# Designing a minibinder for a tetratricopeptide repeat protein

The target is a tetratricopeptide repeat protein from the Bacteroidota/Chlorobiota group.

Target sequence: MSADRLSQLESFYEDDPEDPFTRFALAQEHLKNDDVDEALSFFEELVETDPDYVGTYYHLGKLYERLGRTEEAITTYEQGIEVAREQKDQKNLSELQDAKLKAEGVGFE

Starting binder sequence: SLENATPEQLVKIKELEAEYAQAHAQNEEKYKASLAEAYAKGGPDSKREVNAIIEEYEMQFTLYKKQFAQELRAILQ

Modelled complex:
């Protein structure tokens, strides 16, 4: 299942490497396969090239937490909150706010 | 391009459209069923579970559109 999707996404990436959907999907698929370095690279690139692609921020923040980089996770969630708010994307806004609060609680104020 | 498509190509295009419409309808049914199950289950992880279902649905829909576009180009070659 995930192997089939990865091959398909690689084909889409070859066709249009600038497409933020394809890069986001590749990052997620690599993360599912525990390819942490690849997933991180795609997510960080997305923040730089497509900062309005709101889907990036939750997953990148979670990846930073997994890596013990809690302050980077919180900053990432804050960035995503501003993007989701501007887009009136209530689902992503709520999810990012919850993730930030959880990370701050773990970070011991 | 579509204006230059032969009758045989137009038949293949219609068949392709029907195939992807059916796949999308099945994906939508799966999505609705998954959402109903997540809402019925509830619990502390319910919000995250619902958002993950929505993300997967949107991902699969976009993949179908891209796959359709690739196959359409192959027919029109």
């Amino acid at each position: 299942m995930s192997a089939d999707r990865l091959s398909q996404l690689e084909s889409f990436y070859e066709d249009d490497p600038e497409d933020p959907f394809t890069r986001f999907a590749l990052a997620q698929e690599h993360l599912k396969n525990d390819d942490v370095d690849e997933a991180l690279s795609f997510f960080e690139e997305l923040v730089e090239t497509d900062p309005d692609y709101v889907g990036t921020y939750y997953h990148l923040g979670k990846l930073y937490e997994r890596l013990g980089r809690t302050e980077e996770a919180i900053t990432t969630y804050e960035q995503g909150i501003e993007v989701a708010r501007e887009q009136k994307d209530q689902k992503n806004l709520s999810e990012l706010q919850d993730a930030k609060l959880k990370a701050e609680g773990v970070g011991f104020e | 391009s579509l204006e230059n498509a032969t009758p045989e190509q137009l038949v293949k295009i219609k068949e392709l459209e029907a195939e992807y419409a059916q796949a999308h309808a099945q994906n939508e049914e799966k999505y609705k069923a998954s959402l109903a199950e997540a809402y019925a289950k509830g619990g502390p992880d319910s919000k995250r579970e619902v958002n993950a279902i929505i993300e997967e649905y949107e991902m699969q829909f976009t993949l179908y559109k891209k796959q359709f576009a690739q196959e359409l180009r192959a027919i029109l070659q």

Every structure here is a computed model, and every effect on binding is predicted from those models rather than measured.

## Candidate 1

Q: Would ordering the starting binder, our first template, with threonine in place of Ile54 give me a better binder?

A: No, a worse one is predicted. Ile54, in the binder's second helix, rests against target Lys91. Smaller, polar threonine may cover the lysine's hydrocarbon stem less well. The template stays.

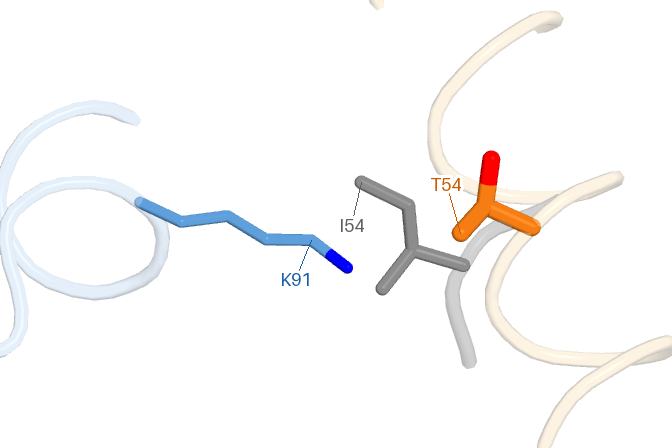
Threonine (orange) in place of binder Ile54 (gray), beside target Lys91 (blue). Each close-up shows one of several predicted models, with close polar atoms joined by dashes; the description keeps to bonds found in a majority of the models.

## Candidate 2

Q: What's tyrosine in place of binder Arg73 likely to do to binding?

A: Likely diminish it, the prediction says. Arg73, late in the second helix, forms a salt bridge with target Asp15, which uncharged tyrosine cannot reproduce. Arginine is kept.

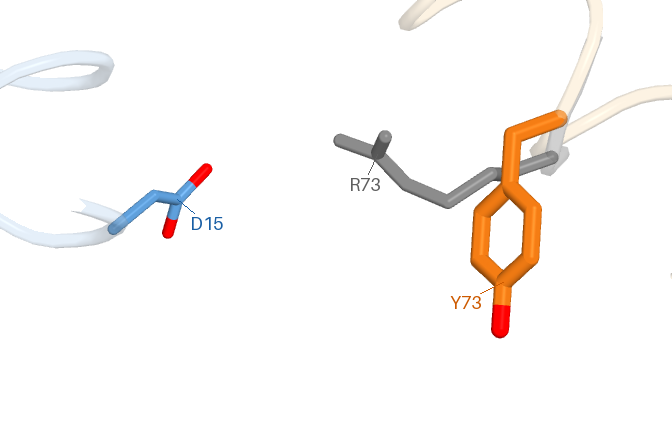
Tyrosine in place of binder Arg73, with target Asp15.

## Candidate 3

Q: Does lysine in place of binder Leu63 strengthen binding to the target?

A: No, predicted binding gets weaker. Leu63, midway along the second helix, nestles against target Arg5, Leu9, Phe12 and Phe21. Lysine would bring positive charge into a largely oily patch beside an arginine, probably a poor match. Leucine stays.

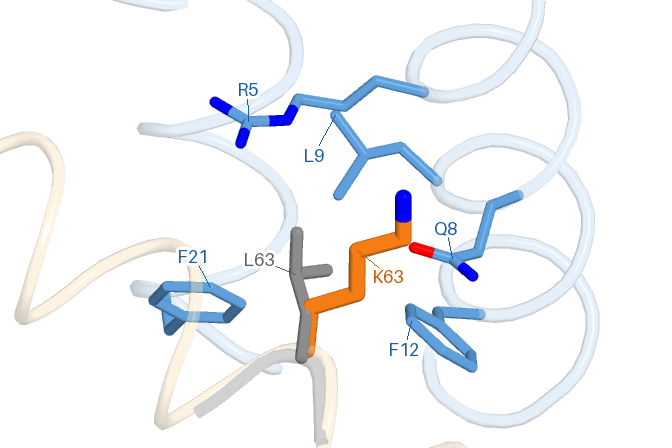
Lysine in place of binder Leu63, overlaid on the template's pose, with target Arg5, Leu9, Phe12 and Phe21.

## Candidate 4

Q: True or false: compared with the template, threonine in place of binder Asn51 changes binding very little.

A: False; modelled binding deteriorates. Asn51, in the second helix, lies against target Lys91. Threonine lacks its amide and branches nearer the backbone, but without a reliable bound structure the cause is unclear. The change is dropped.

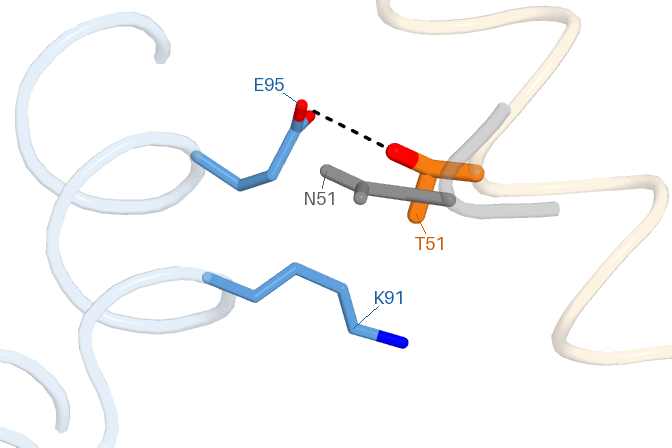
Threonine in place of binder Asn51, with target Lys91 and Glu95.

## Candidate 5

Q: In your opinion, do phenylalanine in place of binder Met59, valine in place of Thr62 and arginine in place of Lys66 push affinity up or down?

A: Down, by prediction. All three original second-helix residues touch target Phe21. Reshaping them together may spoil the fit around that ring, though no single change can be blamed. None is kept.

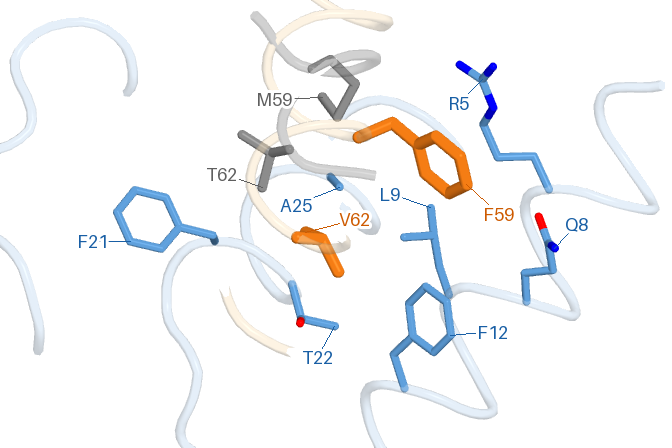
Phenylalanine in place of binder Met59 and valine in place of Thr62, with target Phe12, Phe21 and Ala25.

## Candidate 6

Q: Would ordering glutamine in place of the template's Lys66 give me a better binder?

A: No, a worse binder is expected. This second-helix lysine lies along target Phe12 and Phe21 and pairs its charge with target Asp19. Shorter, neutral glutamine would forfeit the salt bridge, a plausible cause. Lysine remains.

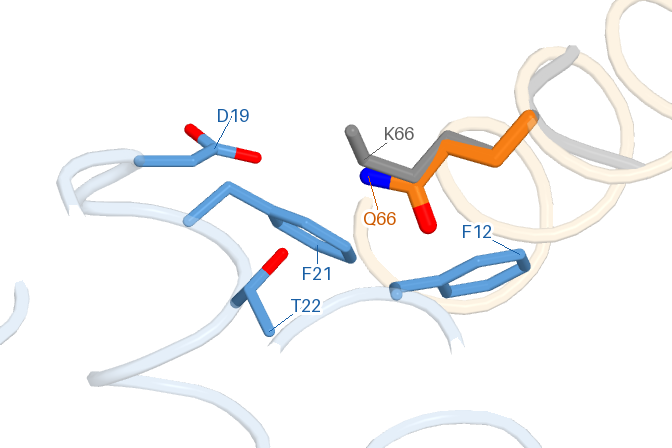
Glutamine in place of binder Lys66, overlaid on the template's pose, with target Phe12, Asp19 and Phe21.

## Candidate 7

Q: What are threonine in place of binder Ile54, isoleucine in place of Met59 and phenylalanine in place of Leu63 likely to do to binding?

A: They are predicted to diminish it. In the template, Met59 meets target Phe21, Phe24 and Ala25. Isoleucine has less reach, and phenylalanine might crowd Leu63's site, but the threonine was already unfavorable alone, so blame cannot be assigned. The template stands.

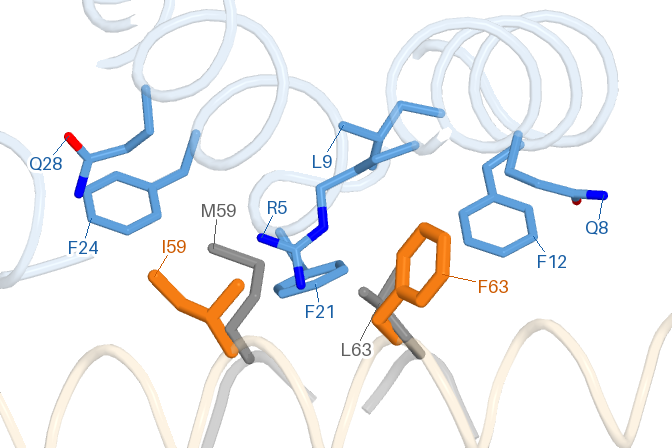
Phenylalanine in place of binder Leu63 and isoleucine in place of Met59, with target Phe12, Phe21 and Phe24.

## Candidate 8

Q: Does glutamine in place of binder Leu63 strengthen binding?

A: No, computed binding weakens, and leucine stays. Glutamine is neutral, so lysine's charge was probably not the only problem here. Target Leu9, Phe12 and Phe21 seem to prefer a nonpolar partner.

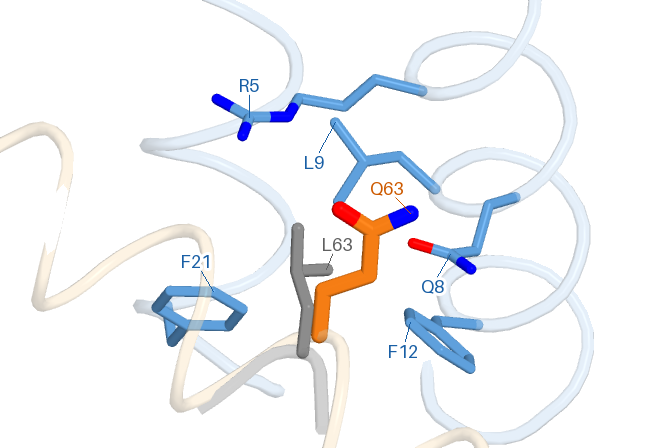
Glutamine in place of binder Leu63, overlaid on the template's pose, with target Leu9, Phe12 and Phe21.

## Candidate 9

Q: True or false: compared with the template, isoleucine in place of binder Leu63 changes binding very little.

A: False; predicted binding improves greatly. Isoleucine touches target Arg5, Leu9, Phe12 and Phe21 just as leucine does, so the contacts alone do not explain the gain. Equally large but branched nearer the backbone, it may fit the patch more snugly. This becomes the template.

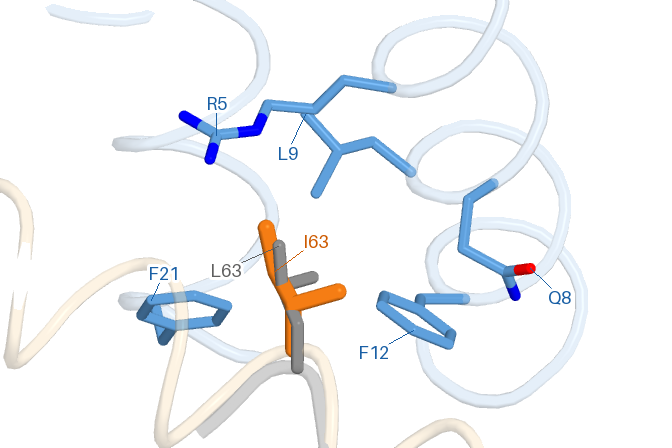
Isoleucine in place of binder Leu63, with target Arg5, Leu9, Phe12 and Phe21.

## Candidate 10

Q: I'd welcome your opinion: on this template, does threonine in place of binder Ile54 push affinity up or down?

A: Far down, in the prediction. Ile54 still leans on target Lys91, and the threonine variant again cannot be placed reliably on the target. Reduced nonpolar contact may contribute in this setting. The change is set aside.

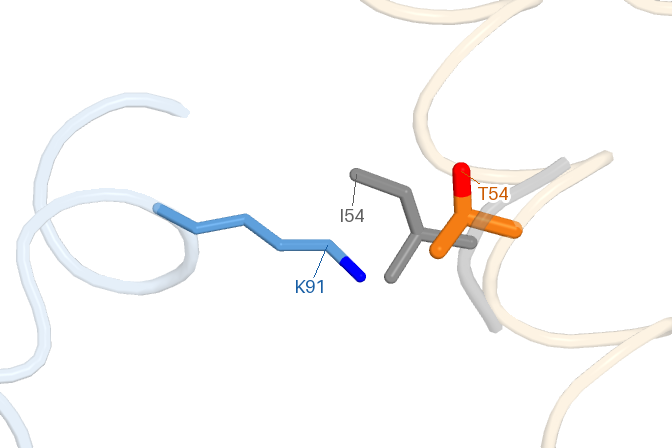
Threonine in place of binder Ile54, with target Lys91.

## Candidate 11

Q: Would ordering glutamate in place of the template's Arg73 give me a better binder?

A: No, a far worse one is predicted. The salt bridge to target Asp15 would give way to neighboring negative charges. Together with the tyrosine result, this suggests that positive charge matters here. Arginine stays.

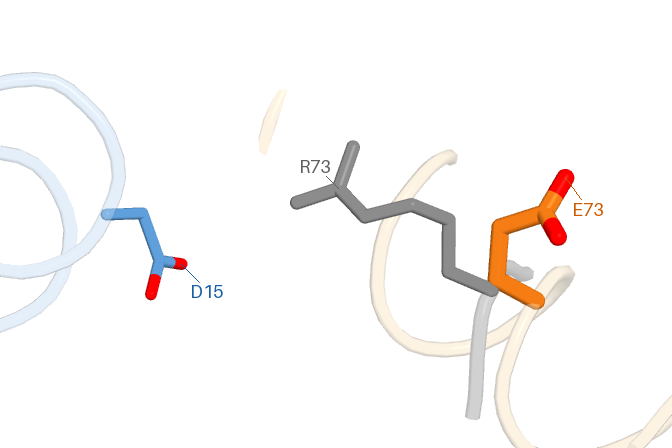
Glutamate in place of binder Arg73, with target Asp15.

## Candidate 12

Q: What are glutamate in place of binder Gln26, threonine in place of Ile54 and isoleucine in place of Met59 likely to do to binding?

A: Likely enhance it, according to the model. Position 26, in the first helix, has no lasting target contact before or after. Thr54 only grazes target Lys91, and Ile59 keeps target Phe21 and Phe24 while giving up Ala25 and Gln28. Nearby, binder Glu55 gains contact with target Phe24, and binder Glu56 gains a salt bridge to target Lys32.

Those gains may outweigh the losses, but no single change earns the credit. All three enter the template, including the threonine that fared badly alone.

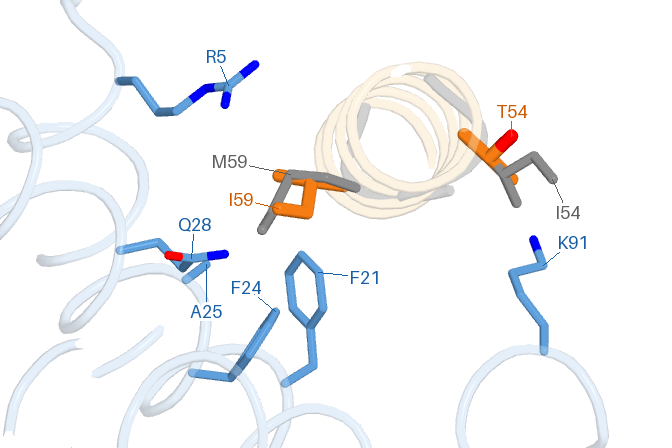
Isoleucine in place of binder Met59 and threonine in place of Ile54, with target Phe21, Phe24 and Lys91.

## Candidate 13

Q: Do serine in place of binder Gly43, glutamine in place of Arg48 and methionine in place of Ile59 strengthen binding?

A: No, modelled binding gets much weaker. Gly43 sits in a loop without steady target contact. Arg48, in the second helix, touches target Tyr58 and forms a salt bridge with target Glu95. Losing that charge, restricting the loop or restoring methionine beside target Phe21 could each contribute. None carries forward.

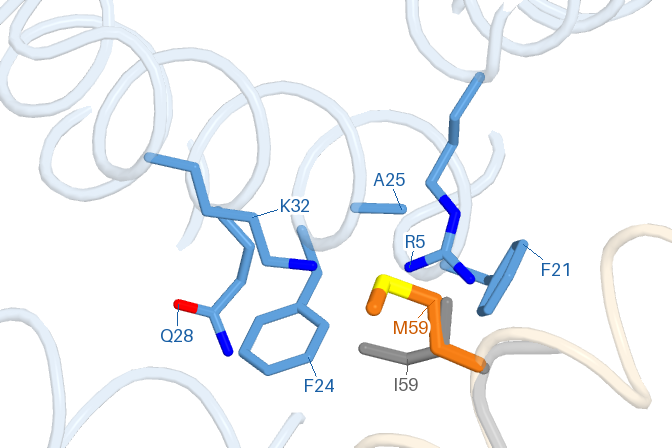
Methionine in place of binder Ile59, overlaid on the template's pose, with target Phe21, Phe24 and Ala25.

## Candidate 14

Q: True or false: compared with the template, threonine in place of binder Glu55 changes binding very little.

A: False; computed binding deteriorates. Glu55, in the second helix, touches target Phe24 and hydrogen-bonds to target Gln28 and His59. Shorter threonine loses the Gln28 bond. Binder Asn51 and Ile59 gain contacts, but binder Ile63 parts from target Phe21, and binder Gln67 from target Phe12. The losses seem to dominate, and glutamate stays.

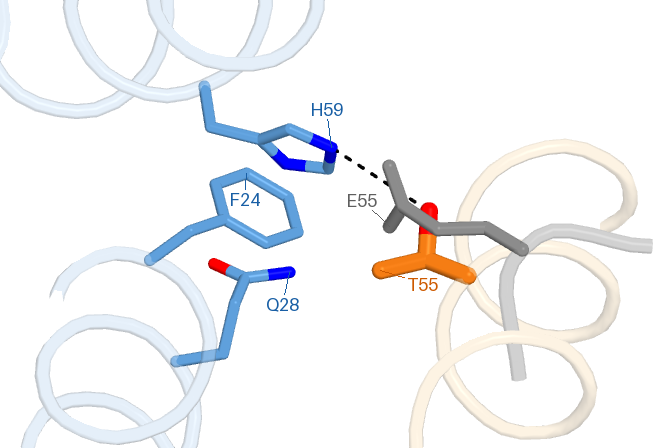
Threonine in place of binder Glu55, with target Phe24, Gln28 and His59.

## Candidate 15

Q: In your view, do leucine in place of binder Glu56, phenylalanine in place of Ile59 and tyrosine in place of Gln67 push affinity up or down?

A: Sharply down, by prediction. Leu56 loses glutamate's salt bridges to target Arg5 and Lys32. Phe59 keeps target Phe21 but trades Phe24 for Ala25. Tyr67 merely brushes target Gln8 and Phe12, without glutamine's hydrogen bond to Gln8. The lost salt bridges may matter, though these second-helix changes cannot be separated. The template holds.

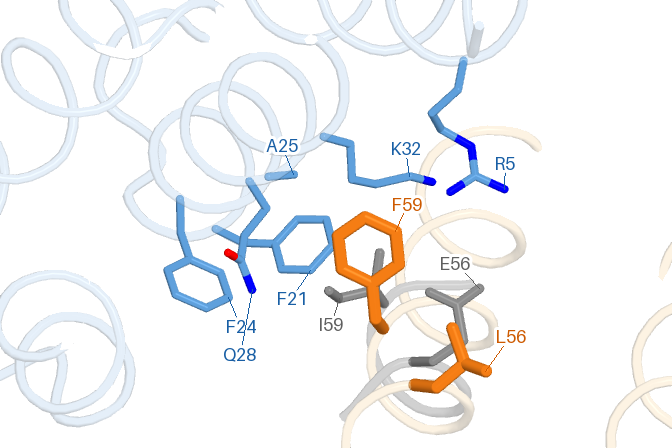
Phenylalanine in place of binder Ile59 and leucine in place of Glu56, with target Arg5, Phe21, Phe24 and Lys32.

## Candidate 16

Q: Would ordering leucine in place of the template's Gln67 give me a better binder?

A: Yes, a better binder is predicted. Leucine still sits against target Gln8 and Phe12, although the hydrogen bonds to Gln8 from binder positions 67 and 70 disappear. A compact nonpolar side chain beside the Phe12 ring may be worth more than those bonds, for which water competes. The change is kept.

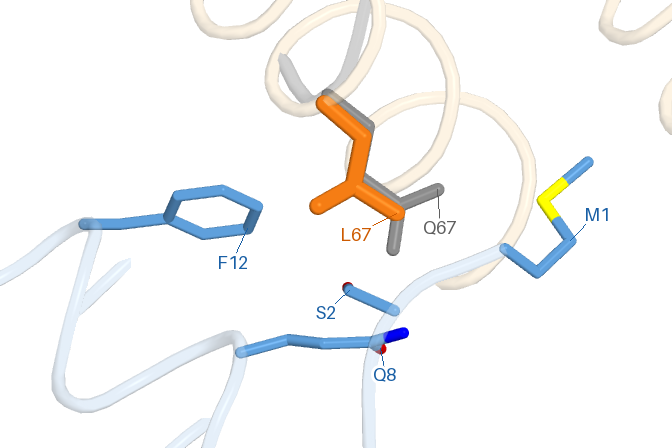
Leucine in place of binder Gln67, with target Gln8 and Phe12.

## What this target wants from a binder

Candidate 16 is the best design, with predicted binding far better than the start's. It carries Glu26, Thr54, Ile59, Ile63 and Leu67.

Final binder sequence: SLENATPEQLVKIKELEAEYAQAHAENEEKYKASLAEAYAKGGPDSKREVNAITEEYEIQFTIYKKLFAQELRAILQ

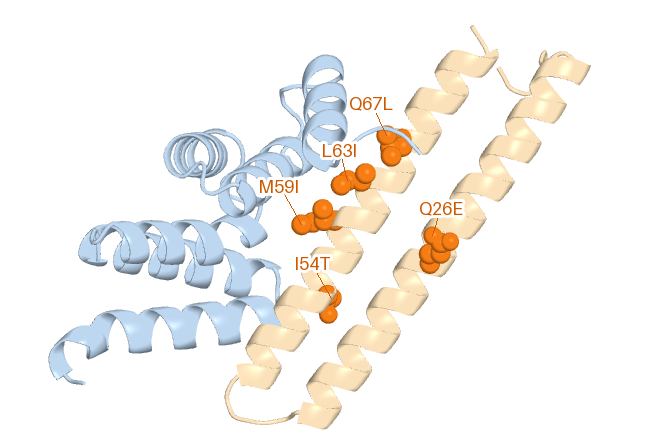
The final complex, with the target pale blue, the binder pale orange and side chains that differ from the start as orange spheres.

The predictions favor an interface carried by the binder's second helix, with branched nonpolar side chains facing target Leu9, Phe12 and Phe21. Binder Ile63 has the strongest support, followed by Leu67. Ile59 also meets this patch, but like Glu26 and Thr54 it is favored only as part of a combination.

Around that center, they favor complementary polar groups: binder Lys66 for target Asp19, binder Arg73 for target Asp15, and binder Glu55 for target Gln28 and His59. Binder Asn51, which hydrogen-bonds to target Glu95 in the final model, is preferred over threonine. Binder Glu56 and Gln60 engage target Arg5, and binder Gln70 bonds to target Ser11 and Asp15, though none of these three is tested alone.

On the binder, the predictions argue against lysine or glutamine at 63, removing positive charge at 66 or 73, shortening Glu55 to threonine, and introducing Thr54 by itself. Aromatic rings at 59, 63 or 67 also warrant caution, although they appear only alongside other changes.